Scientist: What surface does this nanobody cover on its target, a DUF4242 domain-containing protein from Deinococcus?

The target sequence is: MNVTRHYSDTRTAQGRVRFLIHAGRVSLKAEGPGWHHDSTHATLDEAAIFLAAVDQVPGDLYRQALDELDRQVQFDQTYSGAA

The starting binder is: QVQLVESGGGLVQPGGSLRLSCAASGFIFAVYAMNWVRQPPGKGLEWVSGINFDGGVTTYADSVEGRFTIIRDNDKKMVYLQMTSLKTEDTAVYYCAKDSRGARDGPGGLDTVDSEGQGTQVTVSS

Co-folded model of the target and the binder:
């Protein structure tokens, strides 16, 4: 049984961007009024790069989604060595 | 936390060459522009060069254009500065710097630097 981790979940007035990790794969889900996007990637880096190509994601939402990803990366580095 | 570790500095004669390296971690390296900035003795920071997220666009300060080349390797999370035709005025501590601009944006600049490393000393002296 594999647990889906909600790696980051960014929500603004303009829409929502989620990065989900399940069994070593990364799902990118982005949505807003009248549009949505769902894709799967081998790595977090690939998913993050692909987010830049989802033209329907507004600039403010895109920026905030990157900030949230980086915060989670830093959190993982801080806690990855903890017993 | 963002970590940027520079290396490759040293003492070189005018006209010489050096290659600086920067190892990056603590952020999604592949989506951000990166910069080199420098601090000459007794002076403030100067922007040297910038590179966009995939290396497709590079920019240089007028004082180094034609002599320095910025390169990145996203697989290894590395940034490099290849320096040639070095001059005494290139003497400085050189810092690798993360830019706040993402993959949708162009190369960075001093105004958008949000993190830098501890630096590596380059001394150009006859």
């Amino acid at each position: 049984m594999n647990v889906t981790r909600h790696y980051s979940d960014t929500r603004t007035a303009q829409g929502r961007v989620r990065f989900l990790i399940h069994a070593g794969r990364v799902s990118l889900k982005a949505e807003g009024p009248g549009w949505h996007h769902d894709s799967t990637h081998a790595t977090l880096d690939e998913a993050a790069i692909f987010l830049a190509a989802v033209d329907q994601v507004p600039g403010d939402l895109y920026r905030q989604a990157l900030d949230e990803l980086d915060r989670q990366v830093q959190f993982d580095q801080t806690y990855s060595g903890a017993a | 936390q963002v970590q940027l570790v520079e290396s490759g500095g040293g003492l070189v004669q005018p006209g010489g060459s050096l290659r600086l390296s920067c190892a990056a971690s603590g952020f999604i390296f592949a989506v951000y522009a990166m910069n080199w900035v420098r601090q000459p003795p007794g002076k403030g920071l100067e922007w040297v060069s910038g590179i966009n997220f995939d290396g497709g666009v590079t920019t240089y300060a007028d004082s180094v254009e034609g002599r320095f080349t910025i390169i990145r390797d996203n697989d290894k999370k590395m940034v490099y500065l290849q320096m040639t035709s070095l001059k005494t005025e290139d003497t400085a501590v050189y810092y690798c710097a993360k830019d706040s601009r993402g993959a949708r944006d162009g190369p960075g600049g001093l105004d958008t630097v949000d993190s830098e490393g501890q630096g590596t000393q380059v001394t150009v002296s006859s």

Colleague: A mostly helical face, where hydrophobic side chains lie among charged ones, plus an adjoining loop. Every structure and binding effect we discuss is computed rather than measured. Numbering runs sequentially along each chain, with no antibody scheme.

The binder's first loop lays I28, A30, V31 and Y32 across a patch that includes target L44, A48, I49, L66 and V73. Its third loop reaches target Y62, R63 and the backbone nearby.

Scientist: The first trial is F53→L + S100→F. Is that likely to harm binding?

Colleague: Yes, likely harmful. Binder position 53 only grazes target I49 with either side chain. Binder F100 keeps serine's backbone hydrogen bond to target R63 and adds packing against it. These contacts don't explain the loss, and neither change can be blamed separately.

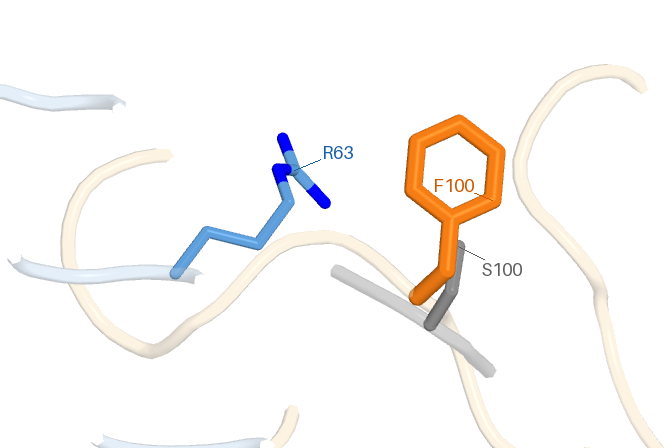
S100→F beside target R63, with the old side chain gray, the new one orange and the target's residues blue. Throughout, dashed lines are the polar contacts of just the one model drawn; only those that persist from model to model count as bonds in the text.

Scientist: Say we put A103→G into the starting binder. Gain, loss or no real change?

Colleague: A predicted loss. The alanine's backbone hydrogen-bonds to target Y62, while the glycine variant can't be placed reliably. Glycine could make the same bond, so perhaps its flexibility unsettles the third loop.

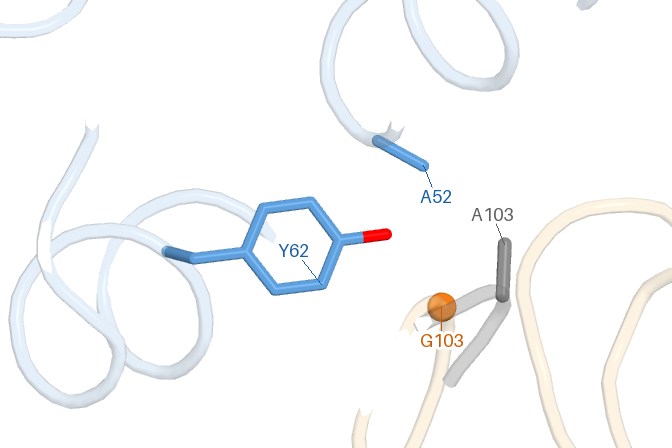
A103→G with target A52 and Y62.

Scientist: Is the F53→W variant a weaker or stronger partner?

Colleague: Apparently neither, by prediction. The larger ring in the binder's second loop rests against target I49, which phenylalanine only brushes, but that brings no clear benefit. The start remains the running best.

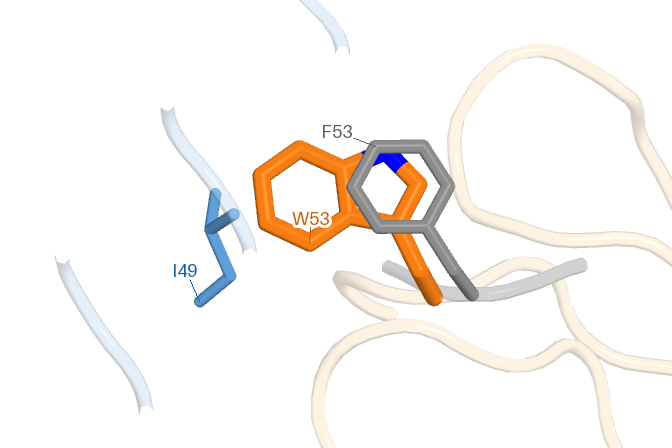
F53→W next to target I49.

Scientist: Will V31→P let the binder engage the target more strongly?

Colleague: No, far less strongly, as modelled. Valine nestles against target A48, I49 and L66, and with proline no dependable binding arrangement emerges. Proline restricts the backbone and lacks an amide hydrogen, so it may distort the loop over this hydrophobic patch.

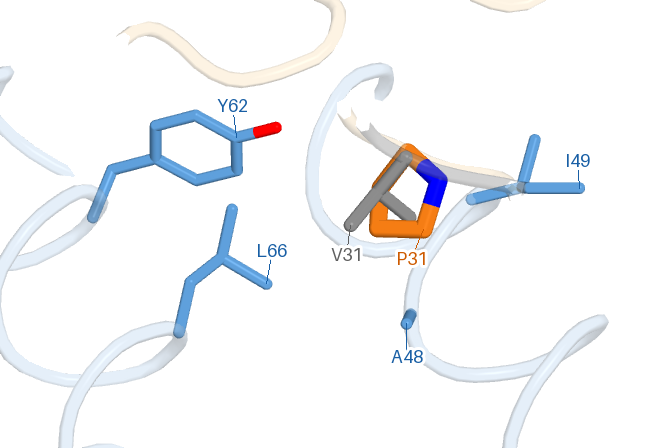
V31→P among target A48, I49, Y62 and L66.

Scientist: Does K98→H + G102→E reduce affinity?

Colleague: Yes, predicted affinity decreases. Beforehand, binder K98 just reaches target D70, and binder G102 skims target Y62, R63 and L66. The variant's placement is uncertain. Losing a positive charge near an aspartate could hurt, as could putting a negative one near a leucine, but this trial can't separate them.

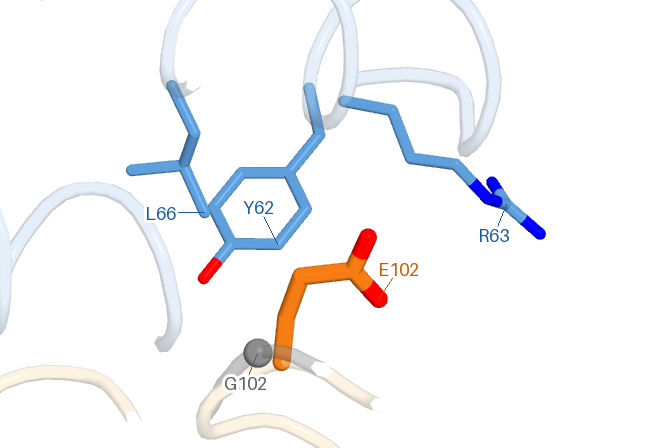
G102→E near target Y62, R63 and L66.

Scientist: What's the effect of V31→I + Y32→W?

Colleague: Positive, by prediction, and this becomes the running best. Isoleucine brings more hydrocarbon to the same target A48, I49 and L66. Tryptophan lies against target L66 and D70 as tyrosine does, though here without the hydrogen bond to D70.

Binder K98 gains a salt bridge with target D70, while binder D114 brings a like charge near it. Backbone hydrogen bonds from binder G26 to target Q74 and binder I28 to target D70 disappear. This trial alone can't divide the credit.

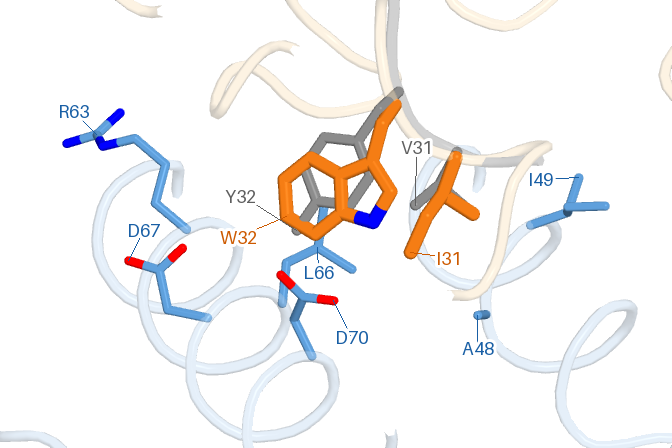
V31→I + Y32→W with target A48, I49, L66 and D70.

Scientist: Is I31→V, keeping W32, likely to be harmful?

Colleague: Yes, it is predicted to weaken binding, so I31 stays. Valine touches the same target residues. Binder I28 and W32 gain hydrogen bonds to target D70, while binder K98 loses its salt bridge. Isoleucine therefore matters in this setting, plausibly because it fills the hydrophobic patch more fully.

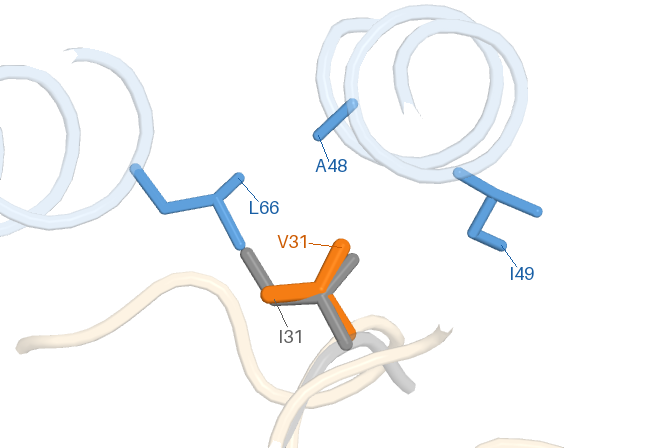
I31→V against target A48, I49 and L66.

Scientist: Suppose the running best takes F27→L. Gain, loss or no real change?

Colleague: A large computed loss. The phenylalanine makes only glancing contact with target D70, V73 and Y79, and leucine keeps no lasting contact. Binder D105 even gains a salt bridge with target R63. The contacts hardly explain such a drop; the ring may support the first loop's shape.

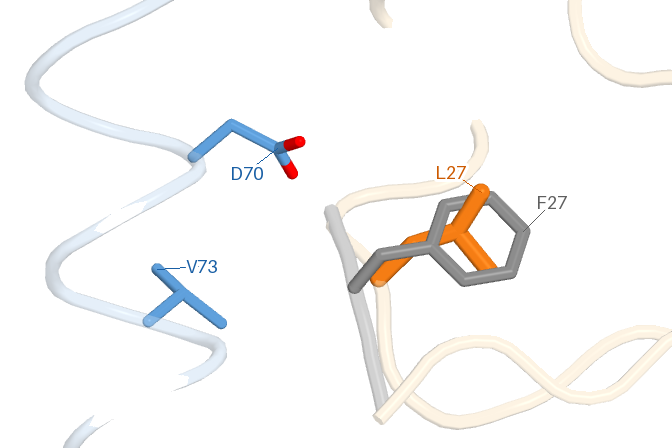
F27→L near target D70 and V73.

Scientist: Does G102→T make a weaker or stronger partner?

Colleague: Stronger, the prediction suggests, and it is the new running best. Where glycine scarcely reaches target Y62 and L66, threonine sits against both. Its small branched side chain probably fills a gap and may steady the third loop.

Binder G26 and I28 recover their backbone hydrogen bonds, and binder F27 settles against target D70. The binder gives up K98's salt bridge and A103's hydrogen bond, among other adjustments.

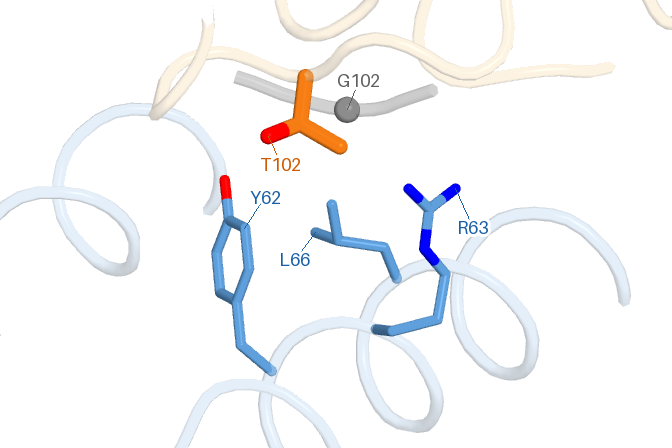
G102→T with target Y62, R63 and L66.

Scientist: Will I28→V + T102→Y make it engage more strongly?

Colleague: No, it is expected to bind far less strongly. Tyrosine spreads over target Y62, R63, L66 and D67, hydrogen-bonding to D67. Valine still touches target L44 and V73 and adds D45, but lacks the backbone bond to target D70. The binder shifts, and its I31 leaves target I49. Perhaps the new contacts come at the cost of the overall fit, though either change could be responsible.

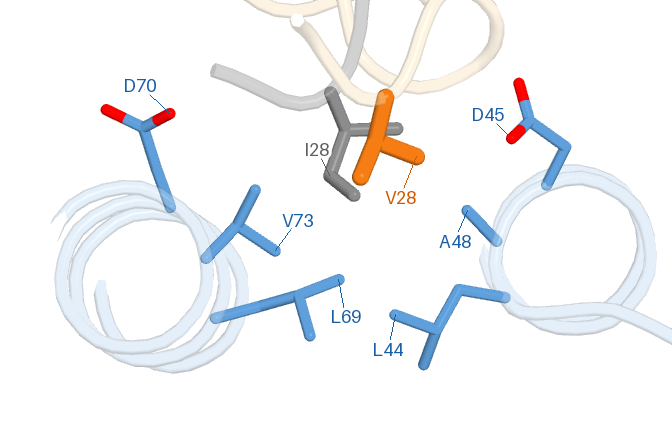
I28→V with target L44, D45, D70 and V73.

Scientist: Does G26→A + A30→I lower affinity?

Colleague: No, computed affinity seems steady. Binder position 26 trades backbone hydrogen bonds to target Q74 and Q77 for packing against Q77. Binder I30 keeps alanine's contact with target I49 and also reaches target D45. Gains and losses may cancel, and neither change is carried forward.

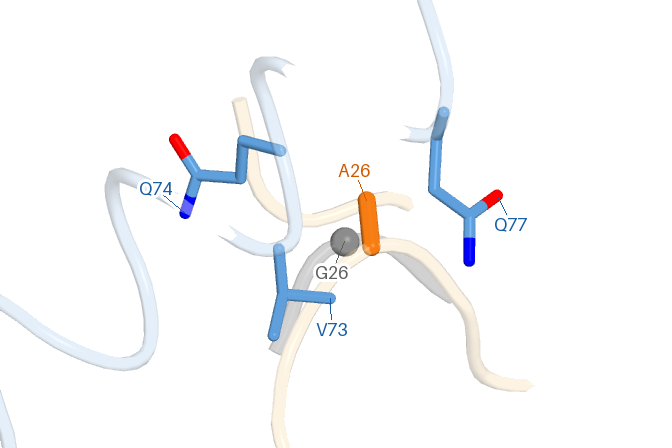
G26→A beside target V73, Q74 and Q77.

Scientist: What does W32→Y + T102→G do to binding?

Colleague: Negative, and strongly so in the prediction. In the running best, binder W32 touches target L66 and D70 and now hydrogen-bonds to D70, and tyrosine does all of that too. Glycine, however, loses threonine's hold on target Y62 and L66. That points toward binder position 102, although the paired changes leave it unproven.

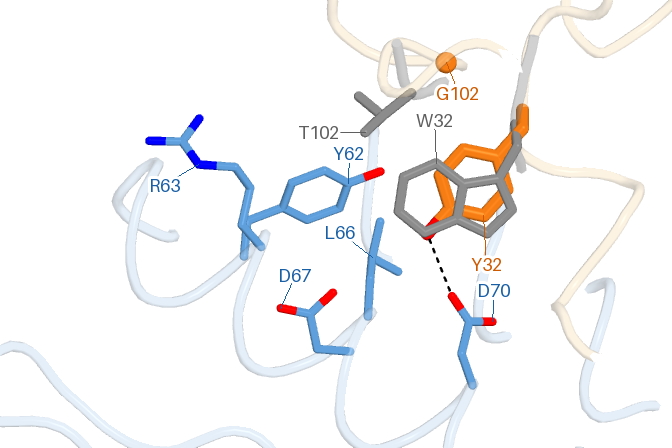
W32→Y + T102→G with target Y62, L66 and D70.

Scientist: Is W32→Y alone likely to harm binding?

Colleague: No, the prediction says likely beneficial, and it becomes the running best. Tyrosine keeps the packing and hydrogen bond with target D70 but leaves target L66. Binder I28 and A30 now meet target D45, and binder F53 replaces A30 against target I49. The smaller ring may let the loops seat better.

This variant differs from the previous trial's only at binder position 102, which ties that loss to removing threonine.

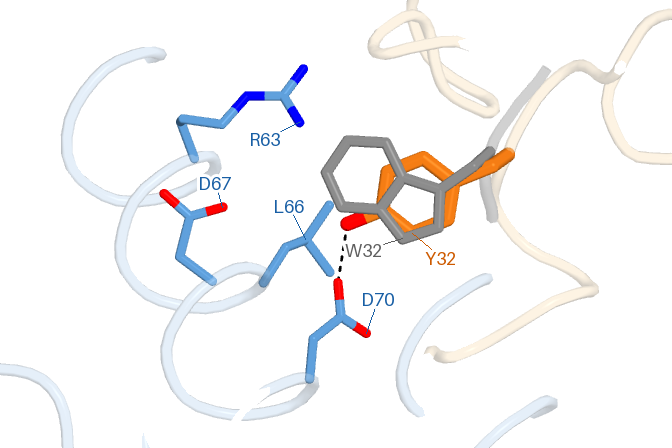
W32→Y near target R63, L66, D67 and D70.

Scientist: Say we introduce R104→M. Gain, loss or no real change?

Colleague: A large predicted loss. The arginine hydrogen-bonds to the backbone of target A52, V54 and V57, where a helix gives way to a loop, and leans on target A52 and Y62. Methionine retains only the Y62 contact, and binder T102 loses its packing there. Backbone carbonyls suit arginine's hydrogen-bond donors, which methionine's side chain lacks.

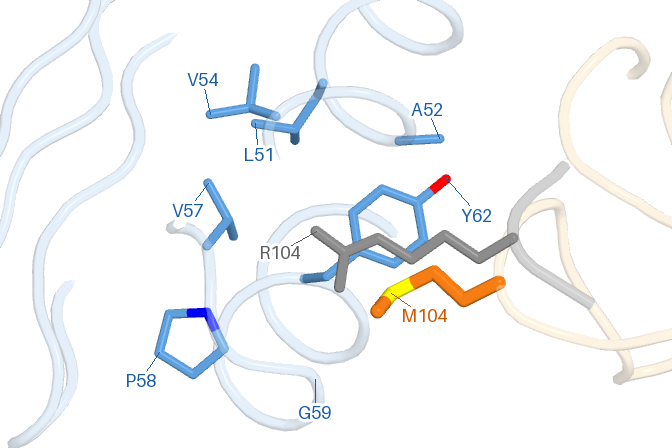
R104→M with target A52, V54, V57 and Y62.

Scientist: And is the R104→L variant weaker or stronger?

Colleague: Far weaker, as modelled. Leucine touches only target A52, and binder T102 comes away from target L66. Both hydrophobic replacements lose the bonds to the target's backbone, suggesting that packing can't stand in for arginine's polar tip. R104 stays.

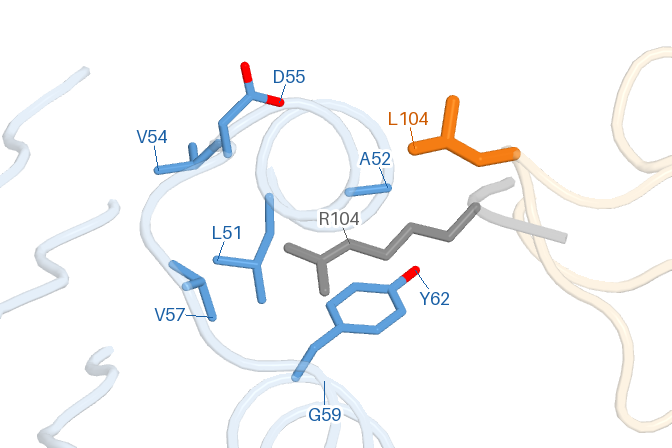
R104→L beside target A52, V54, V57 and Y62.

Scientist: Will F27→W let the binder engage more strongly?

Colleague: No, about as strongly, by prediction, so F27 stays. Either ring rests against target D70, though with tryptophan binder Q1 loses a backbone hydrogen bond to target Q74. Alongside the leucine trial, this suggests the position needs an aromatic ring but gains nothing from a bigger one.

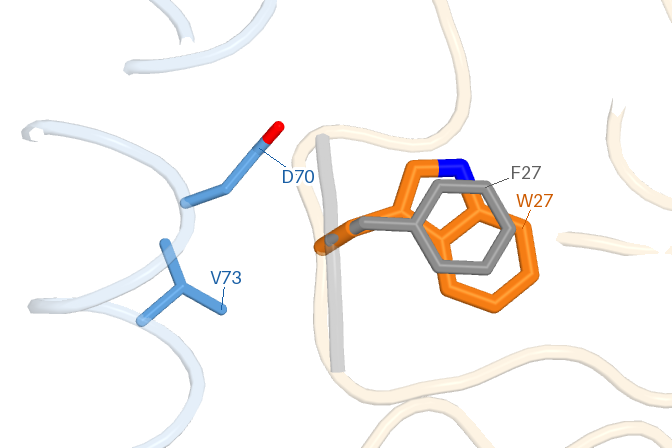
F27→W near target D70 and V73.

Scientist: Does D105→N reduce affinity?

Colleague: Yes, predicted affinity falls sharply. The aspartate only brushes target R63, asparagine has no persistent contact, and binder Q1 again loses its bond to target Q74. Those differences seem too small for the result. Binder D105 forms a salt bridge with target R63 in the starting design, so lost charge attraction is a plausible reason.

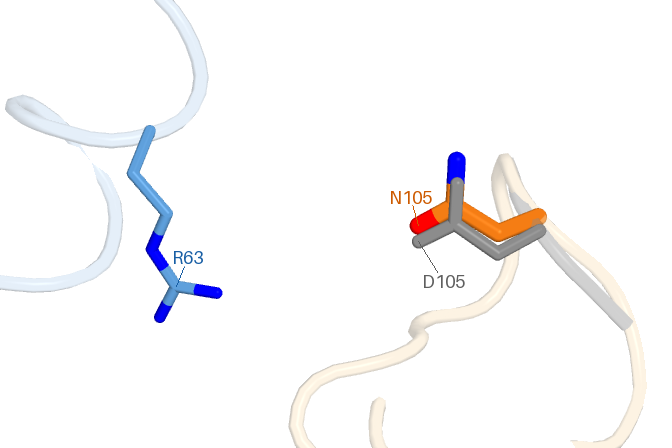
D105→N beside target R63.

Scientist: Which design comes out best overall?

Colleague: The one carrying V31→I + G102→T, with binder position 32 back at tyrosine. It is predicted to bind far better than the start, and its interface is modelled with confidence.

Its sequence is: QVQLVESGGGLVQPGGSLRLSCAASGFIFAIYAMNWVRQPPGKGLEWVSGINFDGGVTTYADSVEGRFTIIRDNDKKMVYLQMTSLKTEDTAVYYCAKDSRTARDGPGGLDTVDSEGQGTQVTVSS

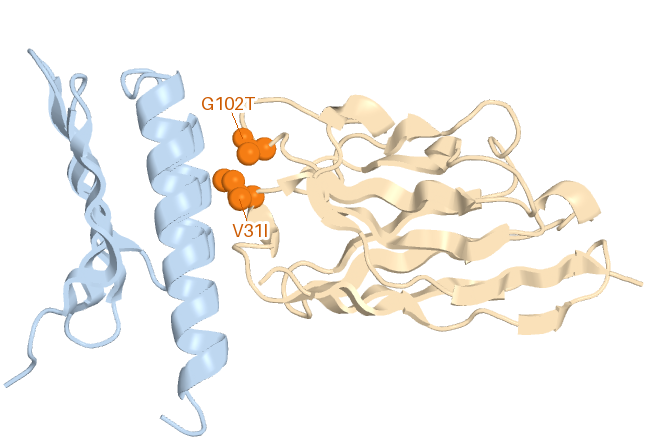
The whole final complex, with the target pale blue, the binder pale orange and the side chains from V31→I + G102→T as orange spheres.

Scientist: So what does this target want from a binder?

Colleague: The predictions favor a snug fit around target L66, with binder I31 also meeting target A48, and binder T102 packing against and hydrogen-bonding to target Y62. They favor arginine at binder 104 to bond with the target's backbone, an acidic residue at binder 105 near target R63, and an aromatic ring at binder 27. With T102 present, tyrosine beats tryptophan at binder 32, facing target D70. Binder I28 against target L69 and V73, and binder K77's salt bridge with target D45, also belong to the interface, though neither is tested alone.

They argue against proline or valine at binder 31, glycine at 102 or 103, leucine at 27, hydrophobic replacements at 104 and asparagine at 105. Extra bulk at binder 30, 53 or 100 adds contact, yet no variant carrying it is predicted to bind better.